# Substitutions in a minibinder against holo-[acyl-carrier-protein] synthase

The target is holo-[acyl-carrier-protein] synthase from the Terrabacteria group, or possibly one domain of it.

Target sequence: MLRTGVDIIEIERVRAAIDAHGERFLRRVYTEAELACCGDRVESLAARFAAKEAVAKALGIGVWREGVGWTDIEVLRNECGAPVLHLHGAAAALAAEQGLVTWSLSLSHHRTQAVAFVIAMGET

Starting minibinder sequence: SKLEKKLKKLEKKLKKYAPPGAPPFPKSTKTKKDIEQFKKYLSSLAEAQMDKGSGGFPLNLLPDAADILEEMKEEQKKRKKKKKR

Predicted structure:
Amino acid sequence: MLRTGVDIIEIERVRAAIDAHGERFLRRVYTEAELACCGDRVESLAARFAAKEAVAKALGIGVWREGVGWTDIEVLRNECGAPVLHLHGAAAALAAEQGLVTWSLSLSHHRTQAVAFVIAMGET
Amino acid sequence: SKLEKKLKKLEKKLKKYAPPGAPPFPKSTKTKKDIEQFKKYLSSLAEAQMDKGSGGFPLNLLPDAADILEEMKEEQKKRKKKKKR
């Protein structure tokens, strides 16, 4: 089985949410490790938000459904700087139920938008 | 109550994002059914925004929605503990 998800977000939407809510927004959406990964770089945070949406699409759900939270979909970096997806909690359980065992993620941004694309593969 | 006031205030802000046919917004914060109605409403908004390529739930309202949902869950837990007596 092969599943895909893609999402594009305006970086300014993420910036505006941070400006309006600060840590309230950041803590609801990102893990401590993700925040450490991104620092103050809003474009990196926006790309990770797009990744969380893309993963939700690939799972066939929206966040808020089936107990899936934003921090259940965690995007870190490997030693080469490439994005690495970690699923936790309800997101991990749902992926396992669907037999999705292999995940590949790509992120990009330009001056106004960030994009994330994900492929998930399973045995069936 | 304070929580019901917060819920009504959030509803007014979310209405402009609601798709045609959105599930009903909860009128109370008292029951497990109210919690499930709130989740269904929030999910419908998130799903409606996916087609625009800008993603997801309106971000400027995300912390308020999440806080209200958590408060509703906490109040439900308190009522369950009281009933176990």

Every structure and binding outcome described here is a computational prediction, and none has been measured.

## E47->Q + L59->F

In the starting design, the initial baseline, binder E47 on helix 2 forms a salt bridge with target R65. Binder L59, on helix 3, nestles among target R13, V14, F25 and F49.

The predicted call on this mutant is worse binding. It cannot be placed reliably on the target, so its contacts are unknown. Glutamine gives up a charge pair and phenylalanine may crowd the leucine's site; either could be responsible.

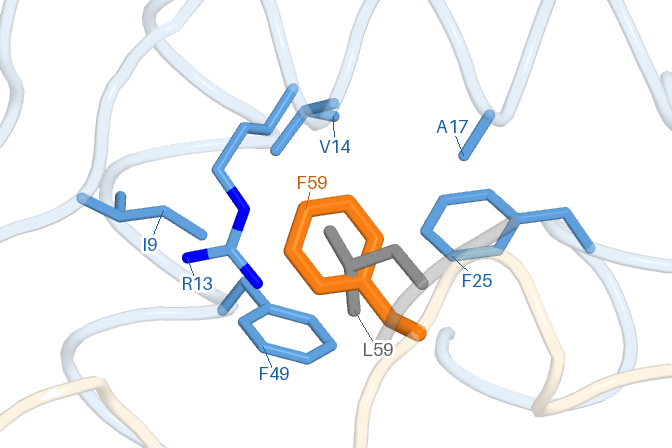
Binder L59->F beside target R13, V14, F25 and F49, with the old side chain gray, the new one orange and target residues blue. Only one of the repeated predictions is pictured each time, with dashes for its possible hydrogen bonds; the discussion ignores those that don't recur across predictions.

## G56->Q + D64->Q

The backbone of binder G56, in a loop, hydrogen-bonds to target E53, while binder D64 on helix 3 pairs with target R24.

Predicted affinity is flagged as sharply down, and no dependable complex emerges. The loop may need glycine's conformational freedom, and a neutral amide cannot replace aspartate's charge, but the two effects are not separated.

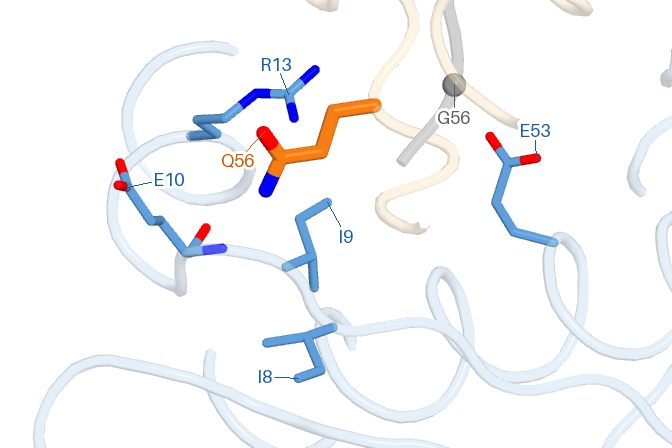
Binder G56->Q, laid onto the baseline's pose, near target I8, I9, R13 and E53.

## N60->R + L62->W

On binder helix 3, N60 hydrogen-bonds through its backbone to target H21, and L62 rests against target V29 and W70.

Seemingly, this mutant's computed affinity is far lower than the baseline's. Its position on the target is uncertain. An indole may be too large for the leucine's space, although arginine could also contribute.

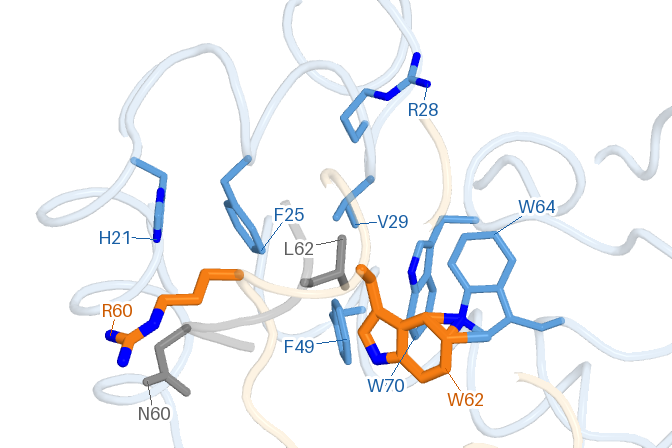
Binder N60->R + L62->W with target H21, V29, F49 and W70.

## S54->W + A66->D

Binder loop residue S54 hydrogen-bonds to target R13 through both backbone and side chain. Binder A66, on helix 3, lies against target R28 and W64.

The predicted strength of binding shrinks greatly, and the mutant finds no settled placement. Tryptophan removes the serine hydroxyl, while aspartate may pay a desolvation cost where a methyl group meets the target's indole. Neither change is tested alone.

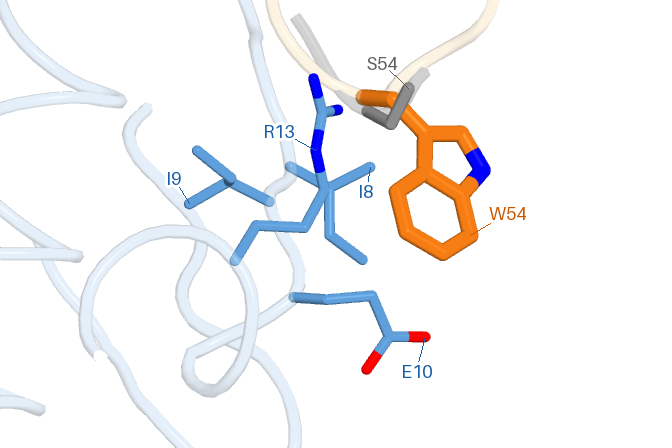
Binder S54->W near target I8, I9, E10 and R13.

## E47->S + L62->A

Both substitutions shorten binder side chains: E47, the partner of target R65, and L62, which reaches target V29 and W70.

The upshot is a mutant expected to bind far worse, with no trustworthy geometry. Loss of the salt bridge may matter. Since larger and smaller residues at binder position 62 both accompany large losses, leucine may fit closely there, though each mutant carries a second change.

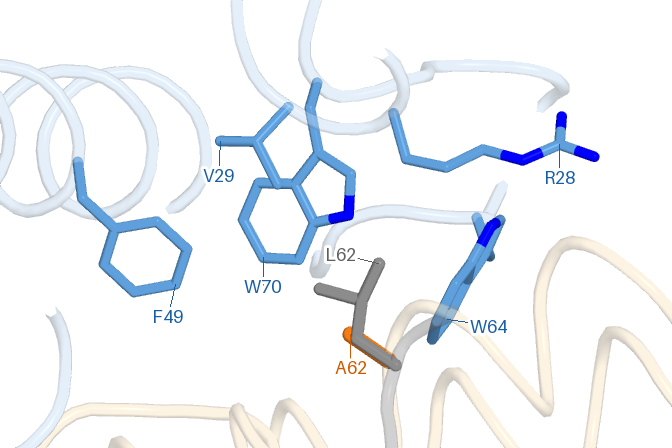
Binder L62->A among target V29, F49, W64 and W70.

## F57->D + L59->F

Binder F57, in the loop, leans on target W64, and binder L59 fills the site lined by target R13, V14, F25 and F49.

The computed call is far worse binding, with the contacts unresolved. Replacing an aromatic ring with a carboxylate plausibly costs hydrophobic contact. L59->F has now appeared in two losing mutants, but never alone.

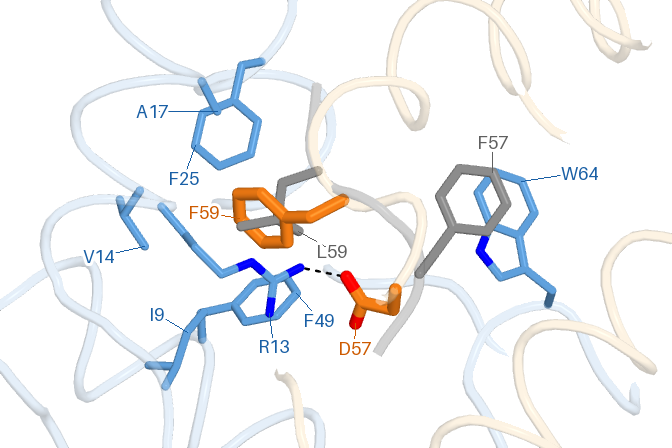
Binder F57->D + L59->F with target R13, V14, F25, F49 and W64.

## S54->Y + N60->K

These substitutions replace binder S54, hydrogen-bonded to target R13, and binder N60, whose backbone engages target H21.

Predicted affinity registers as about flat, and the starting design remains the baseline. Y54 only grazes target R13, whereas K60 keeps the backbone bond and adds contact with target A16. A loss and a gain may cancel, or both positions may simply be tolerant.

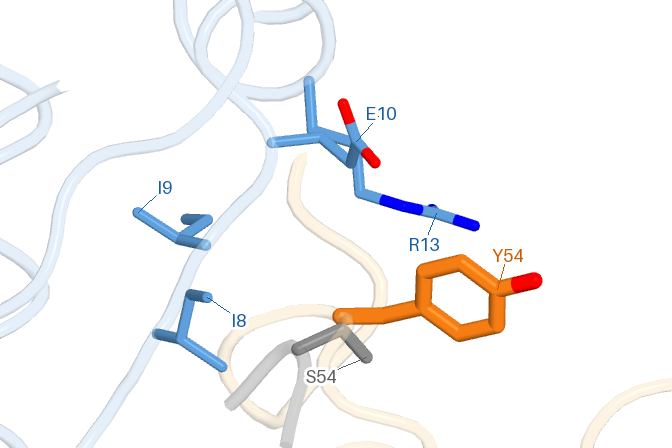
Binder S54->Y near target I8, I9, E10 and R13.

## A46->N + M50->W

These positions lie a turn apart on binder helix 2. A46 just brushes target W64, and M50 lies along target K57.

By the prediction, this mutant's affinity is far higher, and it becomes the baseline. N46 hydrogen-bonds to target E53 and the backbone of target V63, and touches target G62. W50 spreads across target A56, K57, G60, I61 and G62. Nearby, binder S43 and E47 gain hydrogen bonds to the backbone of target G62, and S43 also bonds to target R65.

The likely reason is complementarity to the target loop. Its glycines leave backbone accessible, which suits both a flat indole and an amide able to donate and accept hydrogen bonds. The credit belongs to the pair.

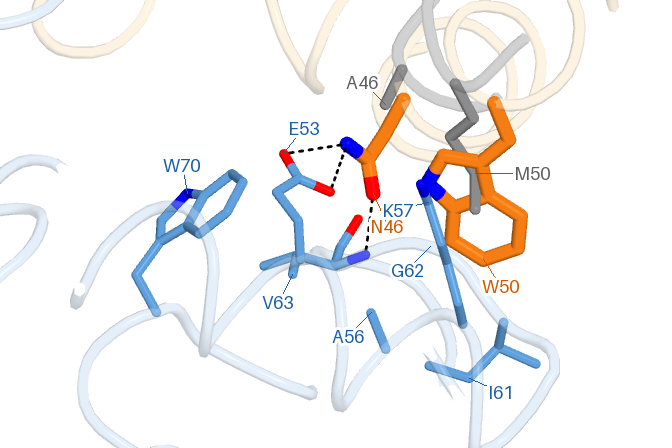
Binder A46->N + M50->W with target E53, A56, K57, I61, G62 and V63.

## L42->K + N46->D

On binder helix 2, L42 sits against target W64, and the newly adopted N46 links target E53, G62 and V63.

Modelled binding strength shrinks steeply, and the complex is no longer well defined. Aspartate lacks the amide's hydrogen-bond donor and would probably repel target E53, while lysine brings charge to a hydrophobic contact. Either could explain the loss.

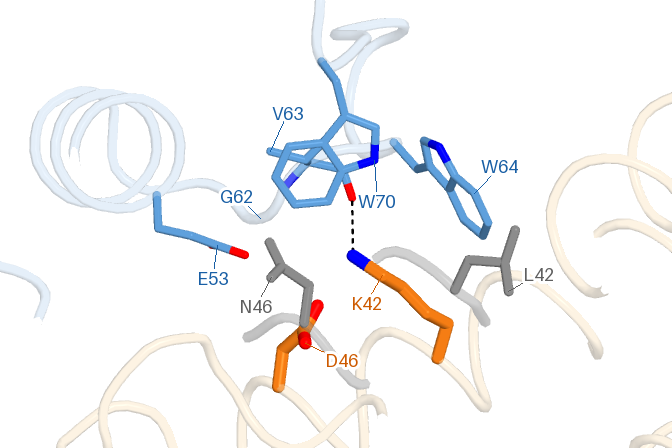
Binder L42->K + N46->D with target E53, G62, V63 and W64.

## F57->I + N60->E

In the present baseline, binder F57 contacts target W70, and its backbone hydrogen-bonds to target R13 and E53. Binder N60 retains its backbone bond to target H21.

In short, this mutant is predicted to bind worse. E60 preserves that bond, but I57 meets target W64 instead and loses the backbone bonds. Binder S54 gains contact with target I8 and I9, while binder S43 and N46 lose hydrogen bonds to target G62 and E53, respectively, and binder W50 leaves target A56. The beta-branched isoleucine may reshape the loop and disturb helix 2, although glutamate's share is unknown.

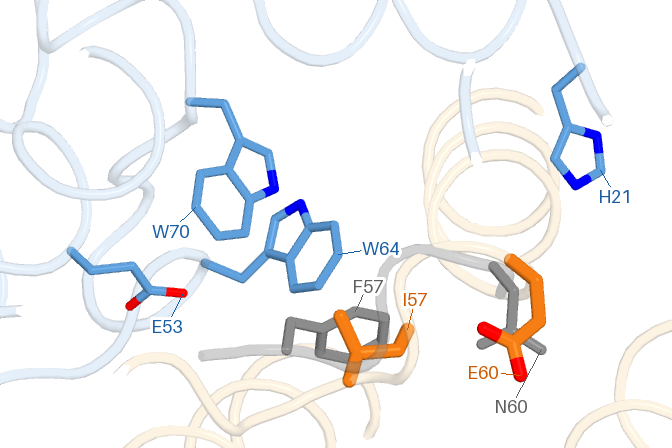
Binder F57->I + N60->E with target H21, E53, W64 and W70.

## K39->Q + K40->D

Both lysines lie on binder helix 2 at the fringe of the interface. K39 skims target W64 and R65, and K40 scarcely reaches target R65.

The predicted call is better binding, and both substitutions enter the baseline. Q39 settles against target W64 and D40 forms a salt bridge with target R65, although binder L62 loses contact with target F49. Removing positive charges near an arginine and supplying a negative one probably improves the electrostatic match.

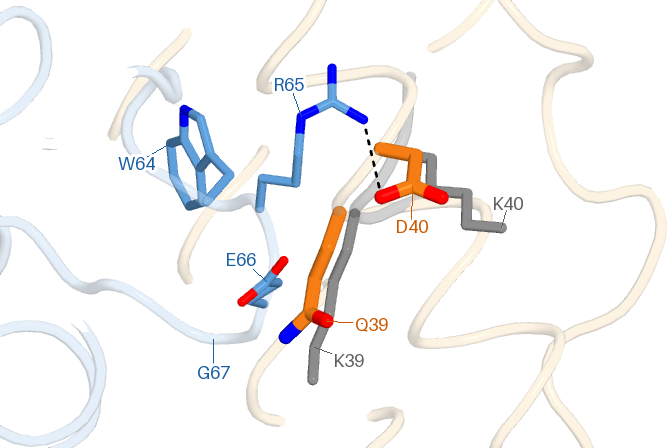
Binder K39->Q + K40->D beside target W64, R65, E66 and G67.

## W50->E + E70->R

Binder W50 covers target A56, K57, I61 and G62. Binder E70, on helix 3, makes marginal contact with target R28.

Computed affinity is flagged as far down. E50 gains a salt bridge with target K57 but sits near the like charges of target D7 and E53, and R70 approaches positively charged target R28. Binder S43 also loses hydrogen bonds to target G62 and R65. The new ion pair apparently cannot offset repulsion and the loss of the indole's surface.

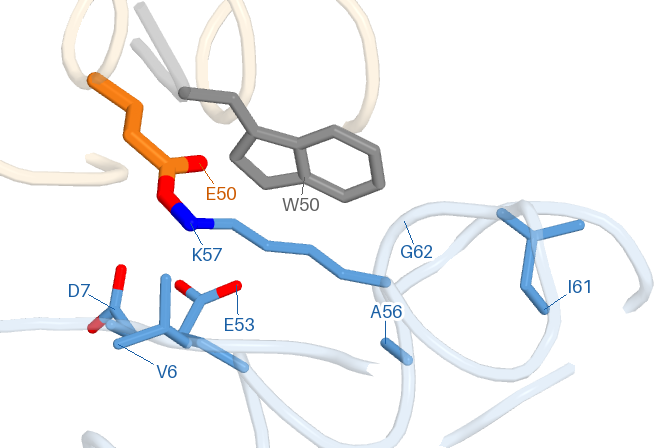
Binder W50->E among target D7, E53, A56, K57, I61 and G62.

## L45->I + N60->D

Binder L45, on helix 2, has no consistent contact with the target. Binder N60 holds target H21 through its backbone alone.

This mutant's modelled affinity appears higher than the baseline's, and both substitutions are carried forward. D60 keeps the backbone bond and adds a side-chain hydrogen bond to target H21, and binder L59 gains contact with target A17. The short carboxylate seems well placed for the histidine, whereas the longer glutamate tried earlier makes no such bond. I45 still lacks a stable target partner, so the contacts do not explain any part it plays.

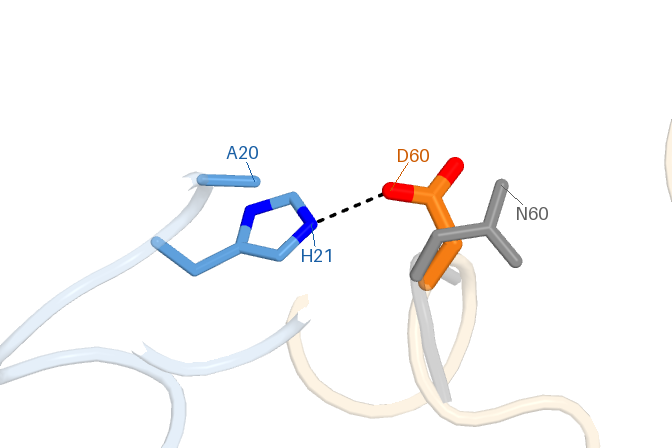
Binder N60->D beside target A20 and H21.

## N46->Q + W50->F

Binder N46 bridges target E53 and the backbone of target V63. Binder W50 covers target A56, K57, I61 and G62, and in this baseline also hydrogen-bonds to target E53.

The expected strength of binding shrinks greatly. Q46 bonds to target E53 and W64 but releases target V63, and F50 touches only target E53 and K57. Binder S43 loses its hold on target G62 and V63. Although both changes are conservative, a longer amide and a smaller ring without an NH together seem to loosen the fit to the target loop.

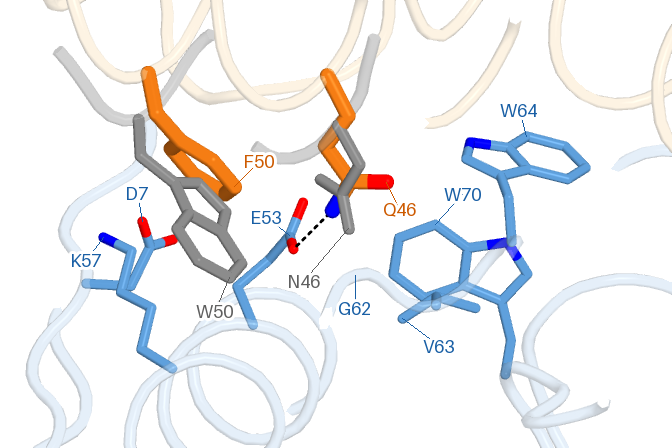
Binder N46->Q + W50->F with target E53, K57, G62, V63 and W64.

## W50->S + P63->F

Binder W50 spans the target surface from E53 to G62, while binder P63, on helix 3, fits against target H21, R24 and F25.

The result is a mutant predicted to bind far worse. S50 hardly reaches target K57, and F63 contacts target F25 and V29, leaving target H21 and R24. Binder Q39 and S43 lose contact with target W64 and G62, respectively. Loss of the indole is a likely cause, as with the other W50 replacements, though the bulk of F63 may add to it.

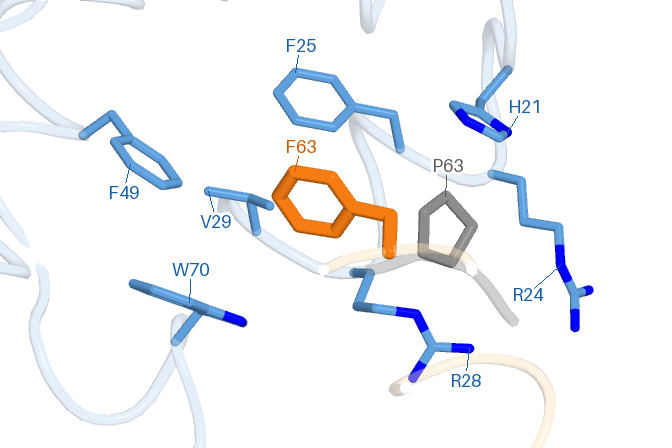
Binder P63->F among target H21, R24, F25 and V29.

## E47->R + P63->I

Binder E47 lies against target I61 and G62, bonds to the latter's backbone and pairs with target R65. Binder P63 touches target H21, R24 and F25.

The computed call is far worse binding. R47 keeps the packing but loses the polar bonds and puts a positive charge near target R65, which also loses its bond to binder S43. I63 retains proline's neighbors, yet binder D60 no longer hydrogen-bonds to target H21. Charge repulsion and a shift at the start of helix 3 are both plausible causes.

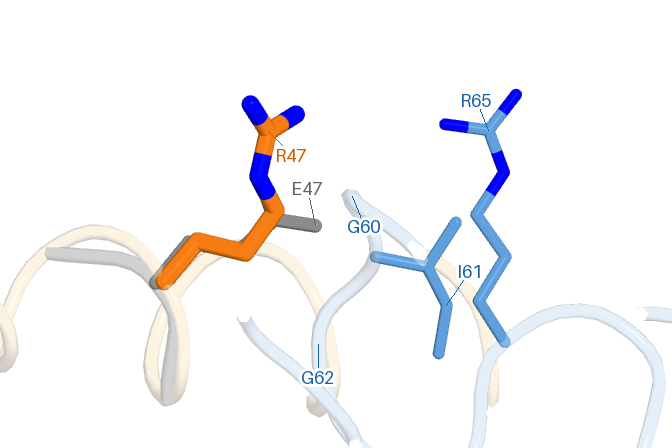
Binder E47->R beside target G60, I61, G62 and R65.

## The resulting design

The best design overall is the baseline reached with L45->I + N60->D. It carries K39->Q + K40->D + L45->I + A46->N + M50->W + N60->D and is predicted to bind far better than the start, with a confidently modelled interface.

Final sequence: SKLEKKLKKLEKKLKKYAPPGAPPFPKSTKTKKDIEQFQDYLSSINEAQWDKGSGGFPLDLLPDAADILEEMKEEQKKRKKKKKR

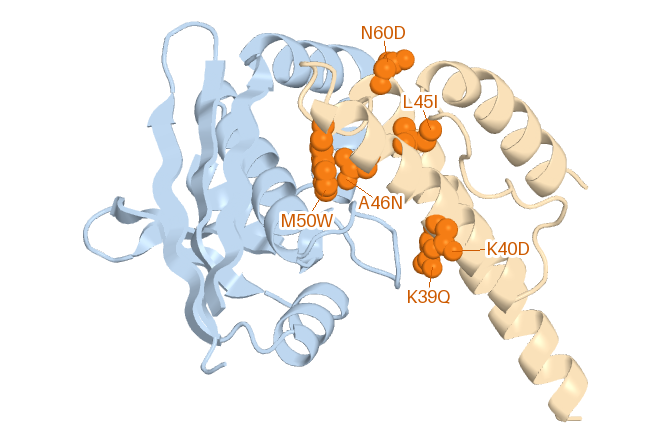
The whole final complex, with the target pale blue, the binder pale orange and side chains that differ from the start as orange spheres.

## What this target wants from a binder

The predictions favor a binder helix 2 that fits closely against target E53, K57 and the loop from I61 to R65. The largest gain comes with a short, neutral amide at binder position 46 and tryptophan at 50, supported by hydrogen bonds from binder S43. Acidic residues at binder positions 40 and 47 complement target R65, while binder Q39, L42, A66 and L69 surround target W64.

In the binder's loop and helix 3, the models favor an aromatic ring at 57, leucines at 59 and 62, aspartate at 60 and proline at 63. Binder D64 and D67 answer the positive patch at target R24 and R28. Binder positions 54 and 60 tolerate some variation.

The predictions disfavor positive charge near target R65 or R28, negative charge at binder positions 46 and 50 near target E53, smaller replacements for binder W50, and resizing or charging the hydrophobic contacts. Because every mutant carries two substitutions, each single-position preference remains an inference.